Client: Which surface of the target does this minibinder cover?

Consultant: It lies along strands and adjoining loops of a proprotein convertase P-domain-containing protein from Virgisporangium, pairing backbone to backbone with them. Every structure and binding change here comes from a prediction model, not from measurement.

Client: The target is: ASKVTNAASGSPNKLVFTGNIKPTGTPAGTTVYIINPTVLPIADRATVESPITVANAAGNGSRTAQVKVSARHTDRGDLAVFLIAPDGTQYTLKTATSGDDVANLNAAYTVDLSGEVRAGTWKLRVQDQFAGDTGTLDTWNLTI

The starting binder, our first working design, is: DNLYSDEYSFRIEGDAPEEKLQEVADKIIKKLEKLKENYGIEFRAPNGELYRLPGSSTKSAEDFLNEMKNILEEISKEFGVNFRFTLSQ

This is the structural model for those sequences.
């Protein structure tokens, strides 16, 4: 079988598809969707940050940008979640909530990022704000 | 009146271990084949092969974006691939 290769530019393990679709009518523009699947432990009372770099994307973010987060934790209520823009601006996606003892966080958040230049490094900040439990940030993604 | 397609371009980039690249690519191809009925899809796979998958234009670009997000999320969970997907008119 032929080998899947090669973005030229120094990324030998990179796959690339390019294509076209013919949908029904829709607004113009470019949408970027990026997944970071790197698992990071969340120690008790700790804060972790996971990056997504948006490259080669002109202009500002969407009014309806989306962040989807999957984290394992015994009590999702312990977790606060923030999106940090390239310029350092913090967007609160979820506050910690005492009494919410549902296991694991699997949530999608809509956030107005139209005030932000979208190119650059975005960070998901996840913070365990109550003692007694640990978890992992499993994956997150950004649509902008 | 509207004599032109509202054609959109897409690009999928992913980093995966070399030994998994073909398997990841094959899964993406299979998923695109299942989507063809609503969009008409042409694409070039990583090995350079061109696929032309005719279909009707019955769903929006936003629908395609959401379907692709679901597909790539599923594959990312299975293989640990960080994906970048762009959809442009």
């Amino acid at each position: 079988a032929s080998k899947v290769t090669n973005a030229a530019s120094g990324s030998p393990n990179k796959l690339v598809f390019t294509g076209n679709i013919k949908p029904t009518g829709t607004p113009a523009g470019t949408t970027v969707y990026i997944i970071n699947p790197t698992v990071l432990p969340i120690a008790d009372r700790a804060t972790v940050e996971s990056p997504i770099t948006v490259a080669n994307a002109a202009g500002n973010g969407s009014r309806t940008a989306q962040v989807k987060v999957s984290a394992r934790h015994t009590d999702r209520g312990d977790l606060a979640v923030f999106l940090i823009a390239p310029d350092g601006t913090q967007y609160t996606l979820k506050t910690a909530t005492s009494g919410d003892d549902v296991a694991n966080l699997n949530a999608a958040y809509t956030v107005d990022l139209s005030g932000e230049v979208r190119a650059g490094t975005w960070k998901l900040r996840v913070q365990d704000q109550f003692a007694g439990d640990t978890g992992t940030l499993d994956t997150w993604n950004l649509t902008i | 009146d509207n004599l032109y397609s509202d054609e959109y371009s897409f690009r999928i980039e992913g980093d995966a271990p070399e030994e998994k690249l073909q398997e990841v690519a094959d899964k993406i191809i299979k998923k695109l084949e299942k989507l063809k009925e609503n969009y008409g899809i042409e694409f070039r796979a990583p090995n350079g092969e061109l696929y032309r998958l005719p279909g009707s234009s019955t769903k929006s670009a936003e629908d395609f974006l959401n379907e692709m997000k679901n597909i790539l999320e599923e594959i990312s969970k299975e293989f640990g691939v960080n994906f970048r997907f762009t959809l442009s008119q």

Does G to S at position 40 damage the interface?

Consultant: Yes, predicted binding suffers. This binder loop residue keeps its backbone hydrogen bond to target K22, but neighbouring binder Y39 loses its own. The turn may need glycine's flexibility.

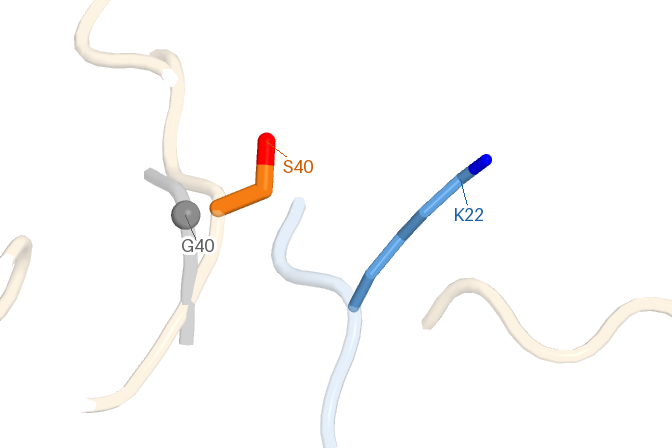
G to S at position 40 beside target K22, with the old side chain gray, the new one orange and the target blue. Throughout, dashed lines are the polar contacts of just the one model drawn; the description keeps to bonds found in a majority of the models.

Client: What does L to I at position 50 do to target engagement?

Consultant: Probably little. Neither side chain makes steady target contact from the binder's third strand, so we keep L.

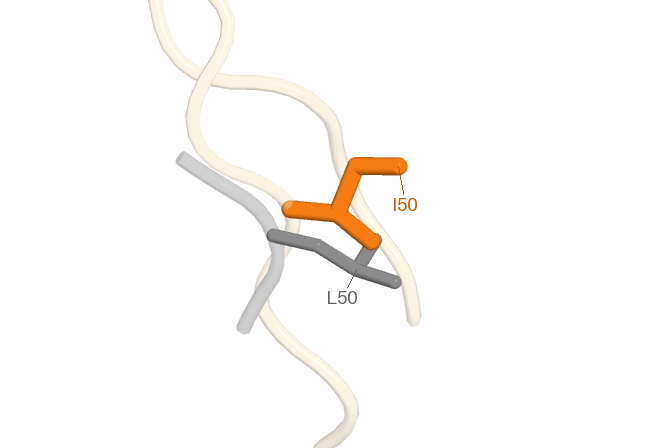
L to I at position 50, with no target residue close enough to draw.

Client: Is binding preserved with L to R at position 21?

Consultant: Essentially preserved, in the prediction. In the binder's first helix, leucine rests against target V4, N13 and L15. Arginine gives up V4 but hydrogen-bonds to target N13 and the P12 backbone, apparently an even trade. We keep L.

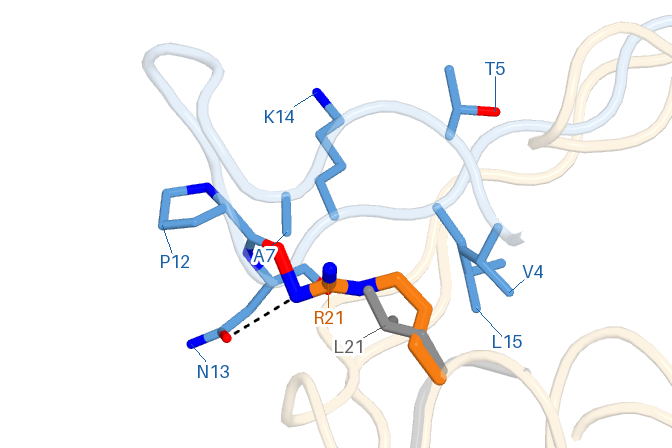
L to R at position 21 near target V4, P12, N13 and L15.

Client: Characterise Y to R at position 8, S to L at 9, F to T at 10 and K to V at 69 together.

Consultant: Very unfavourable: predicted binding falls sharply. Binder position 8 loses its hydrogen bonds to target T26 and P27, position 9 its bond to N20, and position 10 its packing against N20 and I21. Binder V69 still touches target Y33 but cannot replace lysine's bonds to Q66 and T143. No single swap can be blamed.

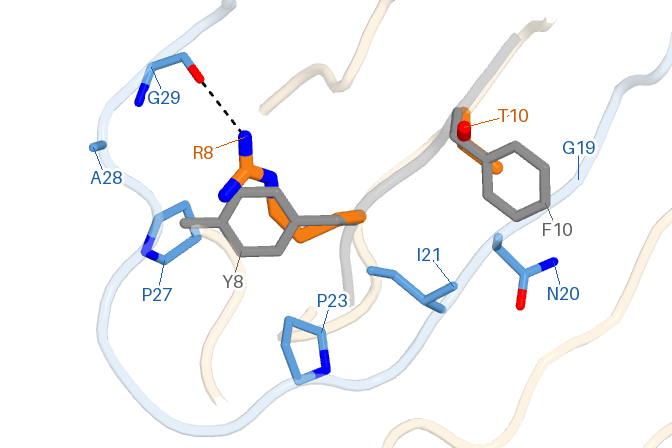
Y to R at position 8 and F to T at 10 near target G19, N20, I21 and P23.

Client: Does E to D at position 42 improve affinity?

Consultant: No, predicted affinity is steady. This residue in the binder's second strand pairs with target N20 through its backbone, which either acid can do. We keep E.

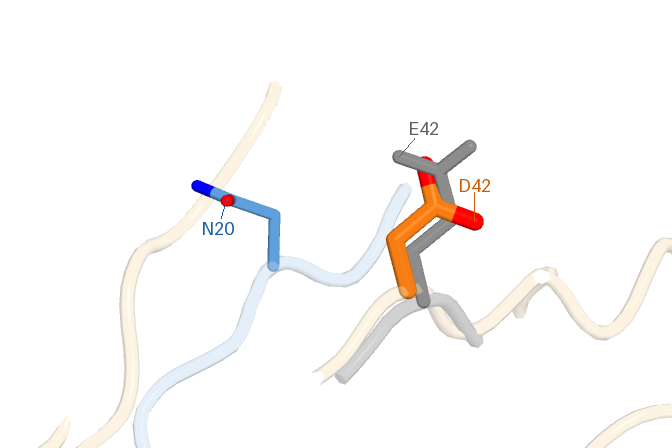
E to D at position 42 beside target N20.

Client: Does combining E to G at position 7, L to R at 21, E to D at 42 and G to K at 80 harm the interface?

Consultant: No, it likely benefits binding, and this becomes the working design. Binder R21 bonds to target P12 and N13 while retaining V4, and binder D42 adds a hydrogen bond to target N20. In the binder's loops, G7 gives up target N20 and K22, while K80 only grazes P37 and V39. The swaps at 21 and 42 were neutral alone, so the gain may come from the others or from the combination.

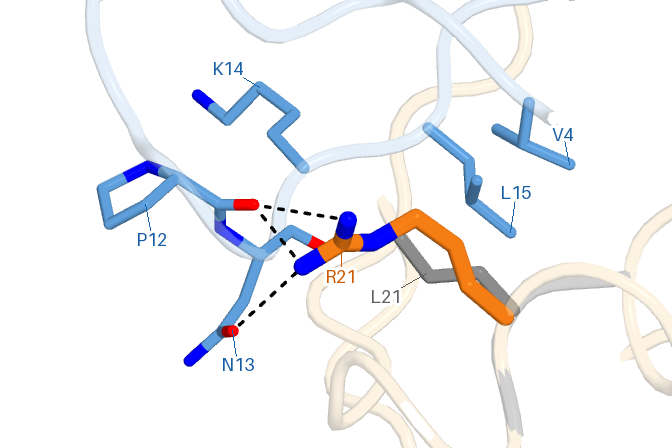
L to R at position 21 near target V4, P12, N13 and L15.

Client: Predict the consequence of F to W at position 64.

Consultant: Probably much weaker engagement. Either ring meets target I21 from the binder's second helix, but binder K69 loses its bond to target Q66. The bulkier ring may disturb how the helix sits.

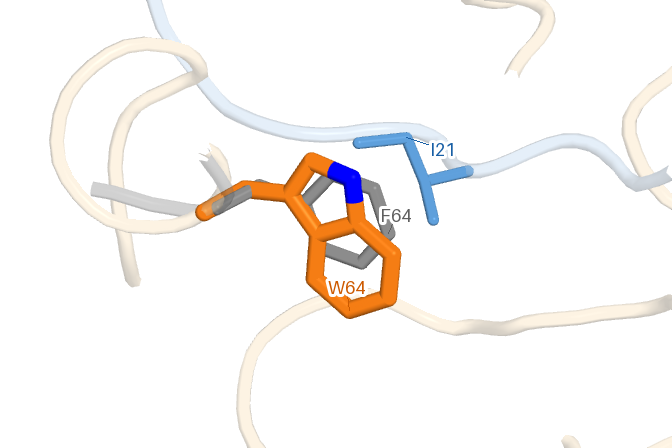
F to W at position 64 beside target I21.

Client: Does binding survive P to K at position 46?

Consultant: It is predicted to drop greatly. This binder loop proline nestles against target V4, L15 and F17. Lysine gains a backbone bond to target V16 but abandons that hydrophobic patch, which presumably matters more.

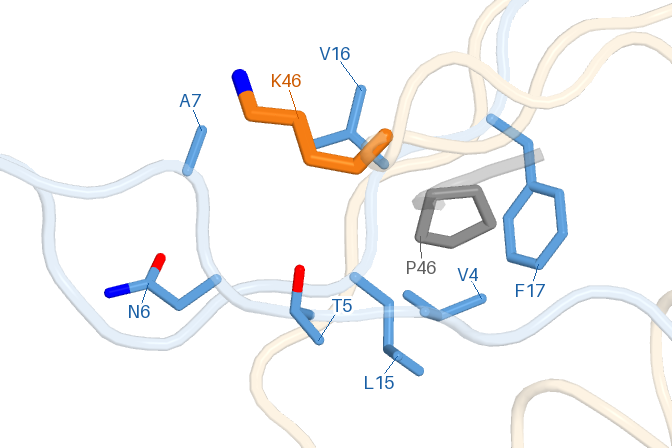
P to K at position 46 near target V4, L15, V16 and F17.

Client: How would you characterise Y to W at position 8?

Consultant: Unfavourable: modelled binding suffers. Tryptophan in this binder loop keeps tyrosine's contacts with target I21, P23 and P27 and adds A28, so local contacts don't explain the decline. Further off, the salt bridge from binder E13 to target K14 disappears.

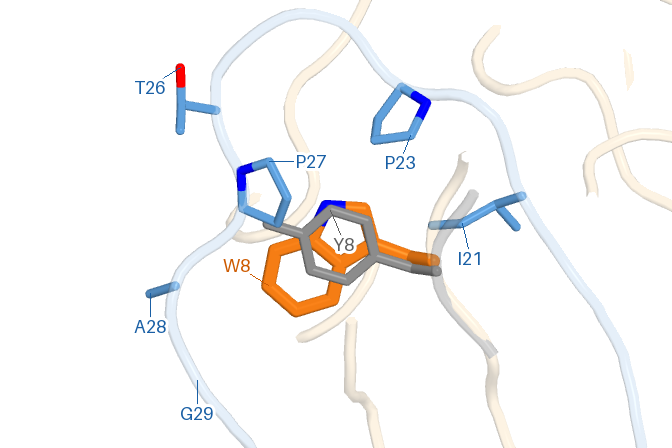
Y to W at position 8 near target I21, P23, P27 and A28.

Client: Could you tell me whether S to D at position 57 improves affinity?

Consultant: Yes, predicted affinity improves greatly, making this the working design. Serine in this binder loop hydrogen-bonds to the backbone of target K22; aspartate instead lies against K22 and P23. Its negative charge may suit the lysine, though no salt bridge appears. Binder Y8 also gains a backbone bond to target P23, and binder Y4 reaches target I21.

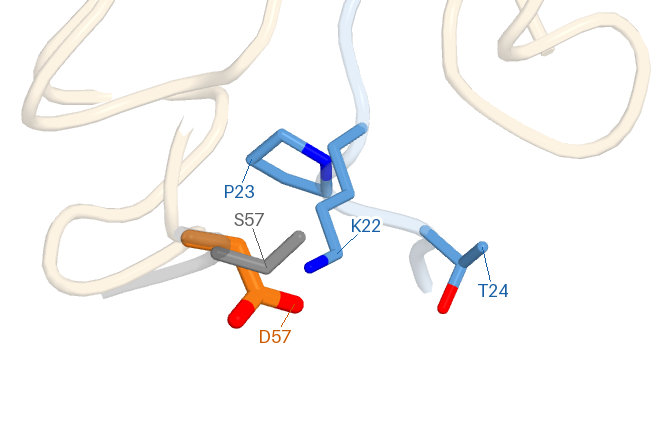
S to D at position 57 near target K22, P23 and T24.

Client: Is A to L at position 16 damaging?

Consultant: Yes, binding likely suffers badly. Alanine in this binder loop forms a backbone bond with target N13. With leucine that bond goes and the pose shifts, suggesting there is little room here.

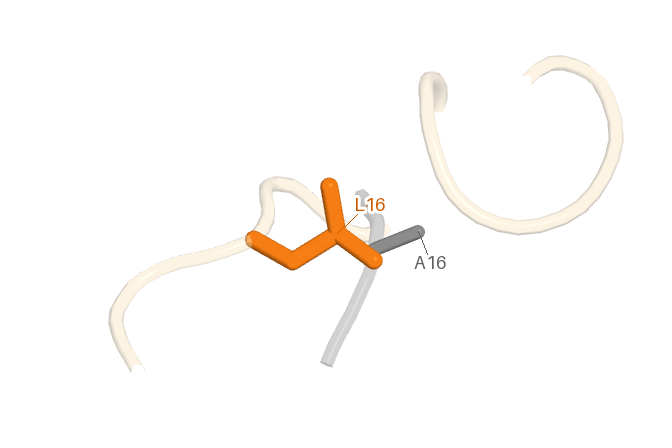
A to L at position 16, with the old binder laid onto the new pose and no target residue near enough to draw.

Client: What follows from Y to R at position 4, F to P at 10, E to L at 13 and K to R at 69?

Consultant: Probably far weaker engagement, and the binder cannot be placed reliably, so its new contacts are unknown. Previously, binder Y4 covered target N20 to K22, F10 paired with target G19, E13 grazed K14, and K69 bonded to Q66 and T143. Proline lacks the backbone NH used in strand pairing, a plausible cause that this design doesn't isolate.

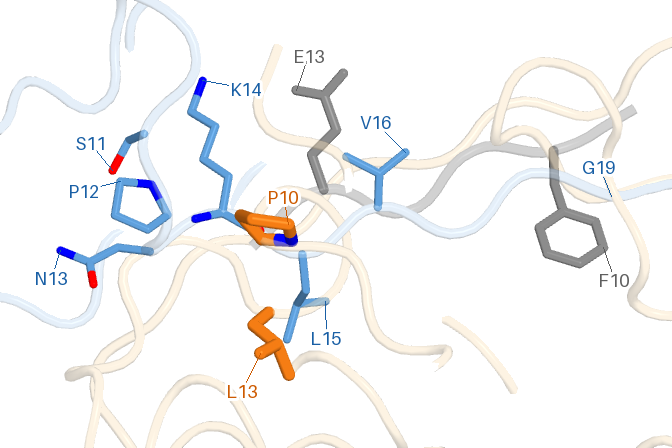
F to P at position 10 and E to L at 13, laid onto the earlier pose near target K14, L15, V16 and G19.

Client: Is binding preserved with K to R at position 59?

Consultant: Yes, it is expected to stay about level. Both basic side chains merely brush target P23 from a binder loop. We keep K.

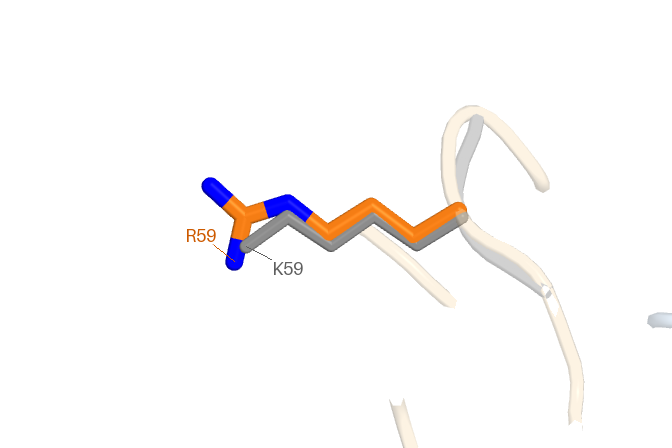
K to R at position 59, with no target residue close enough to draw.

Client: Characterise F to W at position 85.

Consultant: Strongly unfavourable in the prediction. Phenylalanine in the binder's fourth strand lies against target Y33 and pairs with its backbone. Tryptophan holds neither contact, perhaps because it is too large.

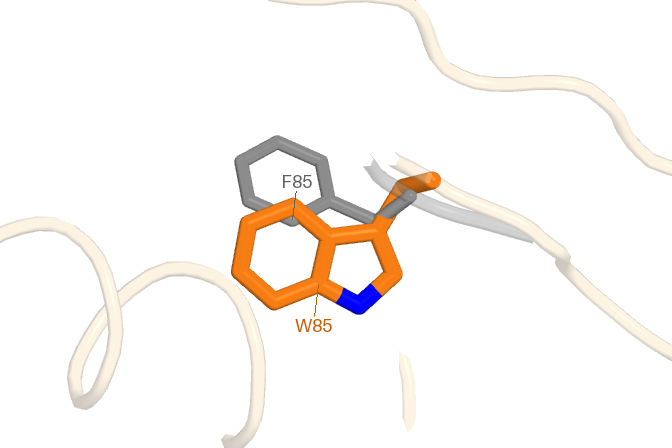
F to W at position 85, with the old binder laid onto the new pose and no target residue near enough to draw.

Client: Does Y to A at position 4 raise affinity?

Consultant: No, predicted affinity drops steeply. This binder loop tyrosine covers target N20, I21 and K22, which alanine seems too short to reach. Backbone bonds from binder Y39 and G55 to target K22 also vanish.

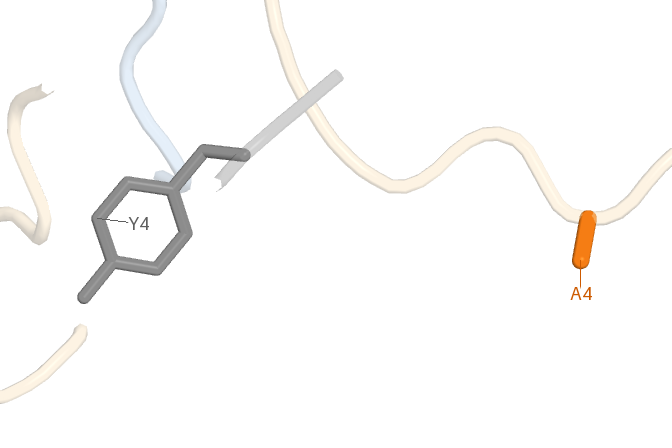
Y to A at position 4, with the old binder laid onto the new pose and no target residue near enough to draw.

Client: Do G to E at position 40, D to G at 57, F to L at 85 and L to F at 87 damage the interface?

Consultant: Yes, binding likely suffers heavily. Binder G57 loses aspartate's contacts with target K22 and P23, and binder Y39 again loses its K22 bond when G40 is replaced. Binder E40 and F87 add contacts with target K22 and I21 respectively, and L85 retains target Y33. Earlier single swaps make 40 and 57 suspects, without settling it.

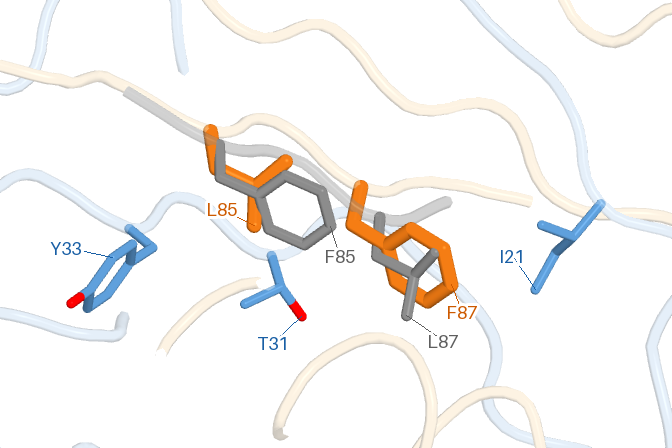
F to L at position 85 and L to F at 87 near target I21, T31 and Y33.

Client: Predict the effect of Y to F at position 4, G to A at 14, A to S at 25 and R to T at 84.

Consultant: Probably no real change in engagement. Binder F4 covers the same target residues as tyrosine, suggesting the ring matters more than the hydroxyl. Binder A14 still pairs with target L15, S25 stays peripheral, and T84 keeps target I34 while losing the bond to A55. The working design stands.

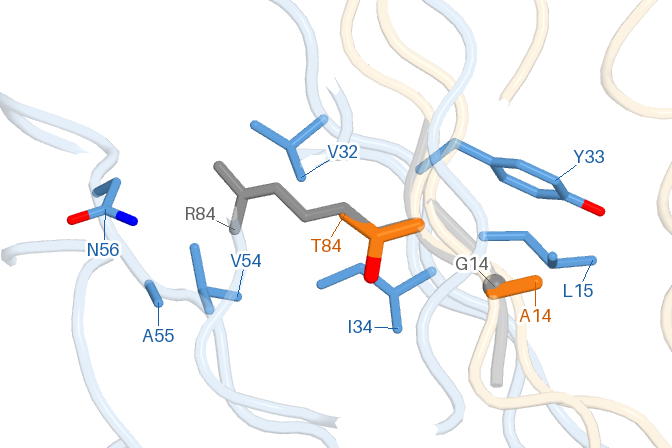
R to T at position 84 and G to A at 14 near target L15, I34 and A55.

Client: Does binding hold with S to A at position 76?

Consultant: Yes, essentially, as modelled. Both small residues in the binder's second helix touch target I35, and alanine adds P37 without evident benefit. We keep S.

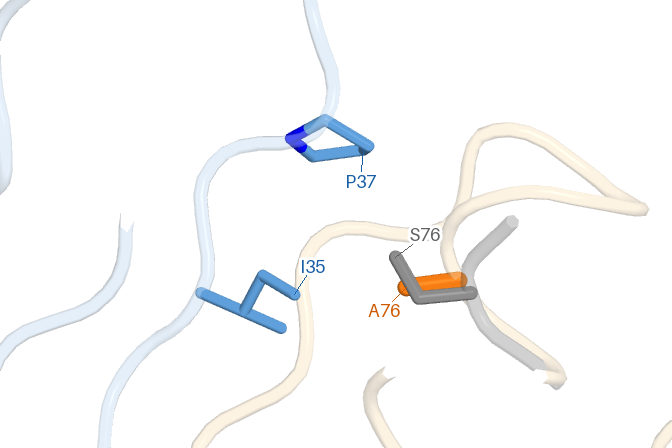
S to A at position 76 near target I35 and P37.

Client: Which design is best overall?

Consultant: The one carrying G7, R21, D42, D57 and K80, predicted to bind far better than the start: DNLYSDGYSFRIEGDAPEEKRQEVADKIIKKLEKLKENYGIDFRAPNGELYRLPGSDTKSAEDFLNEMKNILEEISKEFKVNFRFTLSQ

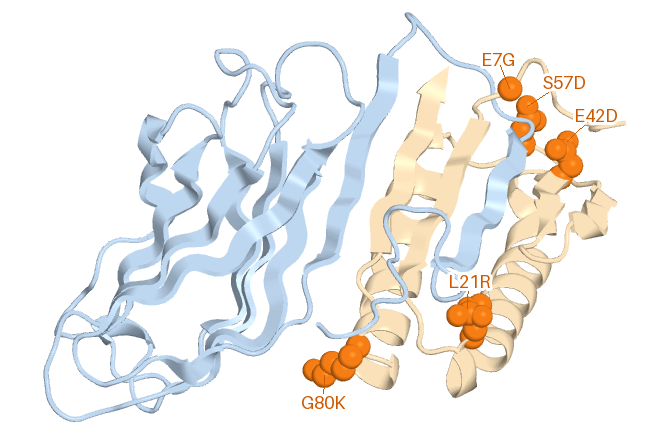
The final complex, with the target pale blue, the binder pale orange and changed side chains as orange spheres.

Client: What does this target want from a binder?

Consultant: The predictions favor backbone pairing along target N13 to P23 and G29 to I35, backed by well-fitted hydrophobic side chains. On the binder, that means an aromatic ring at 4, Y8 and F64 around target I21, proline at 46 against L15 and F17, and F85 against Y33. They favor aspartate at 57 beside target K22, glycine at 40 and a small residue at 16. Binder F10 and K69 look worth keeping, though they changed only in groups, while 50, 59 and 76 tolerate conservative swaps. The predictions argue against tryptophan at 8, 64 or 85, and against giving up hydrophobic packing at 4 or 46.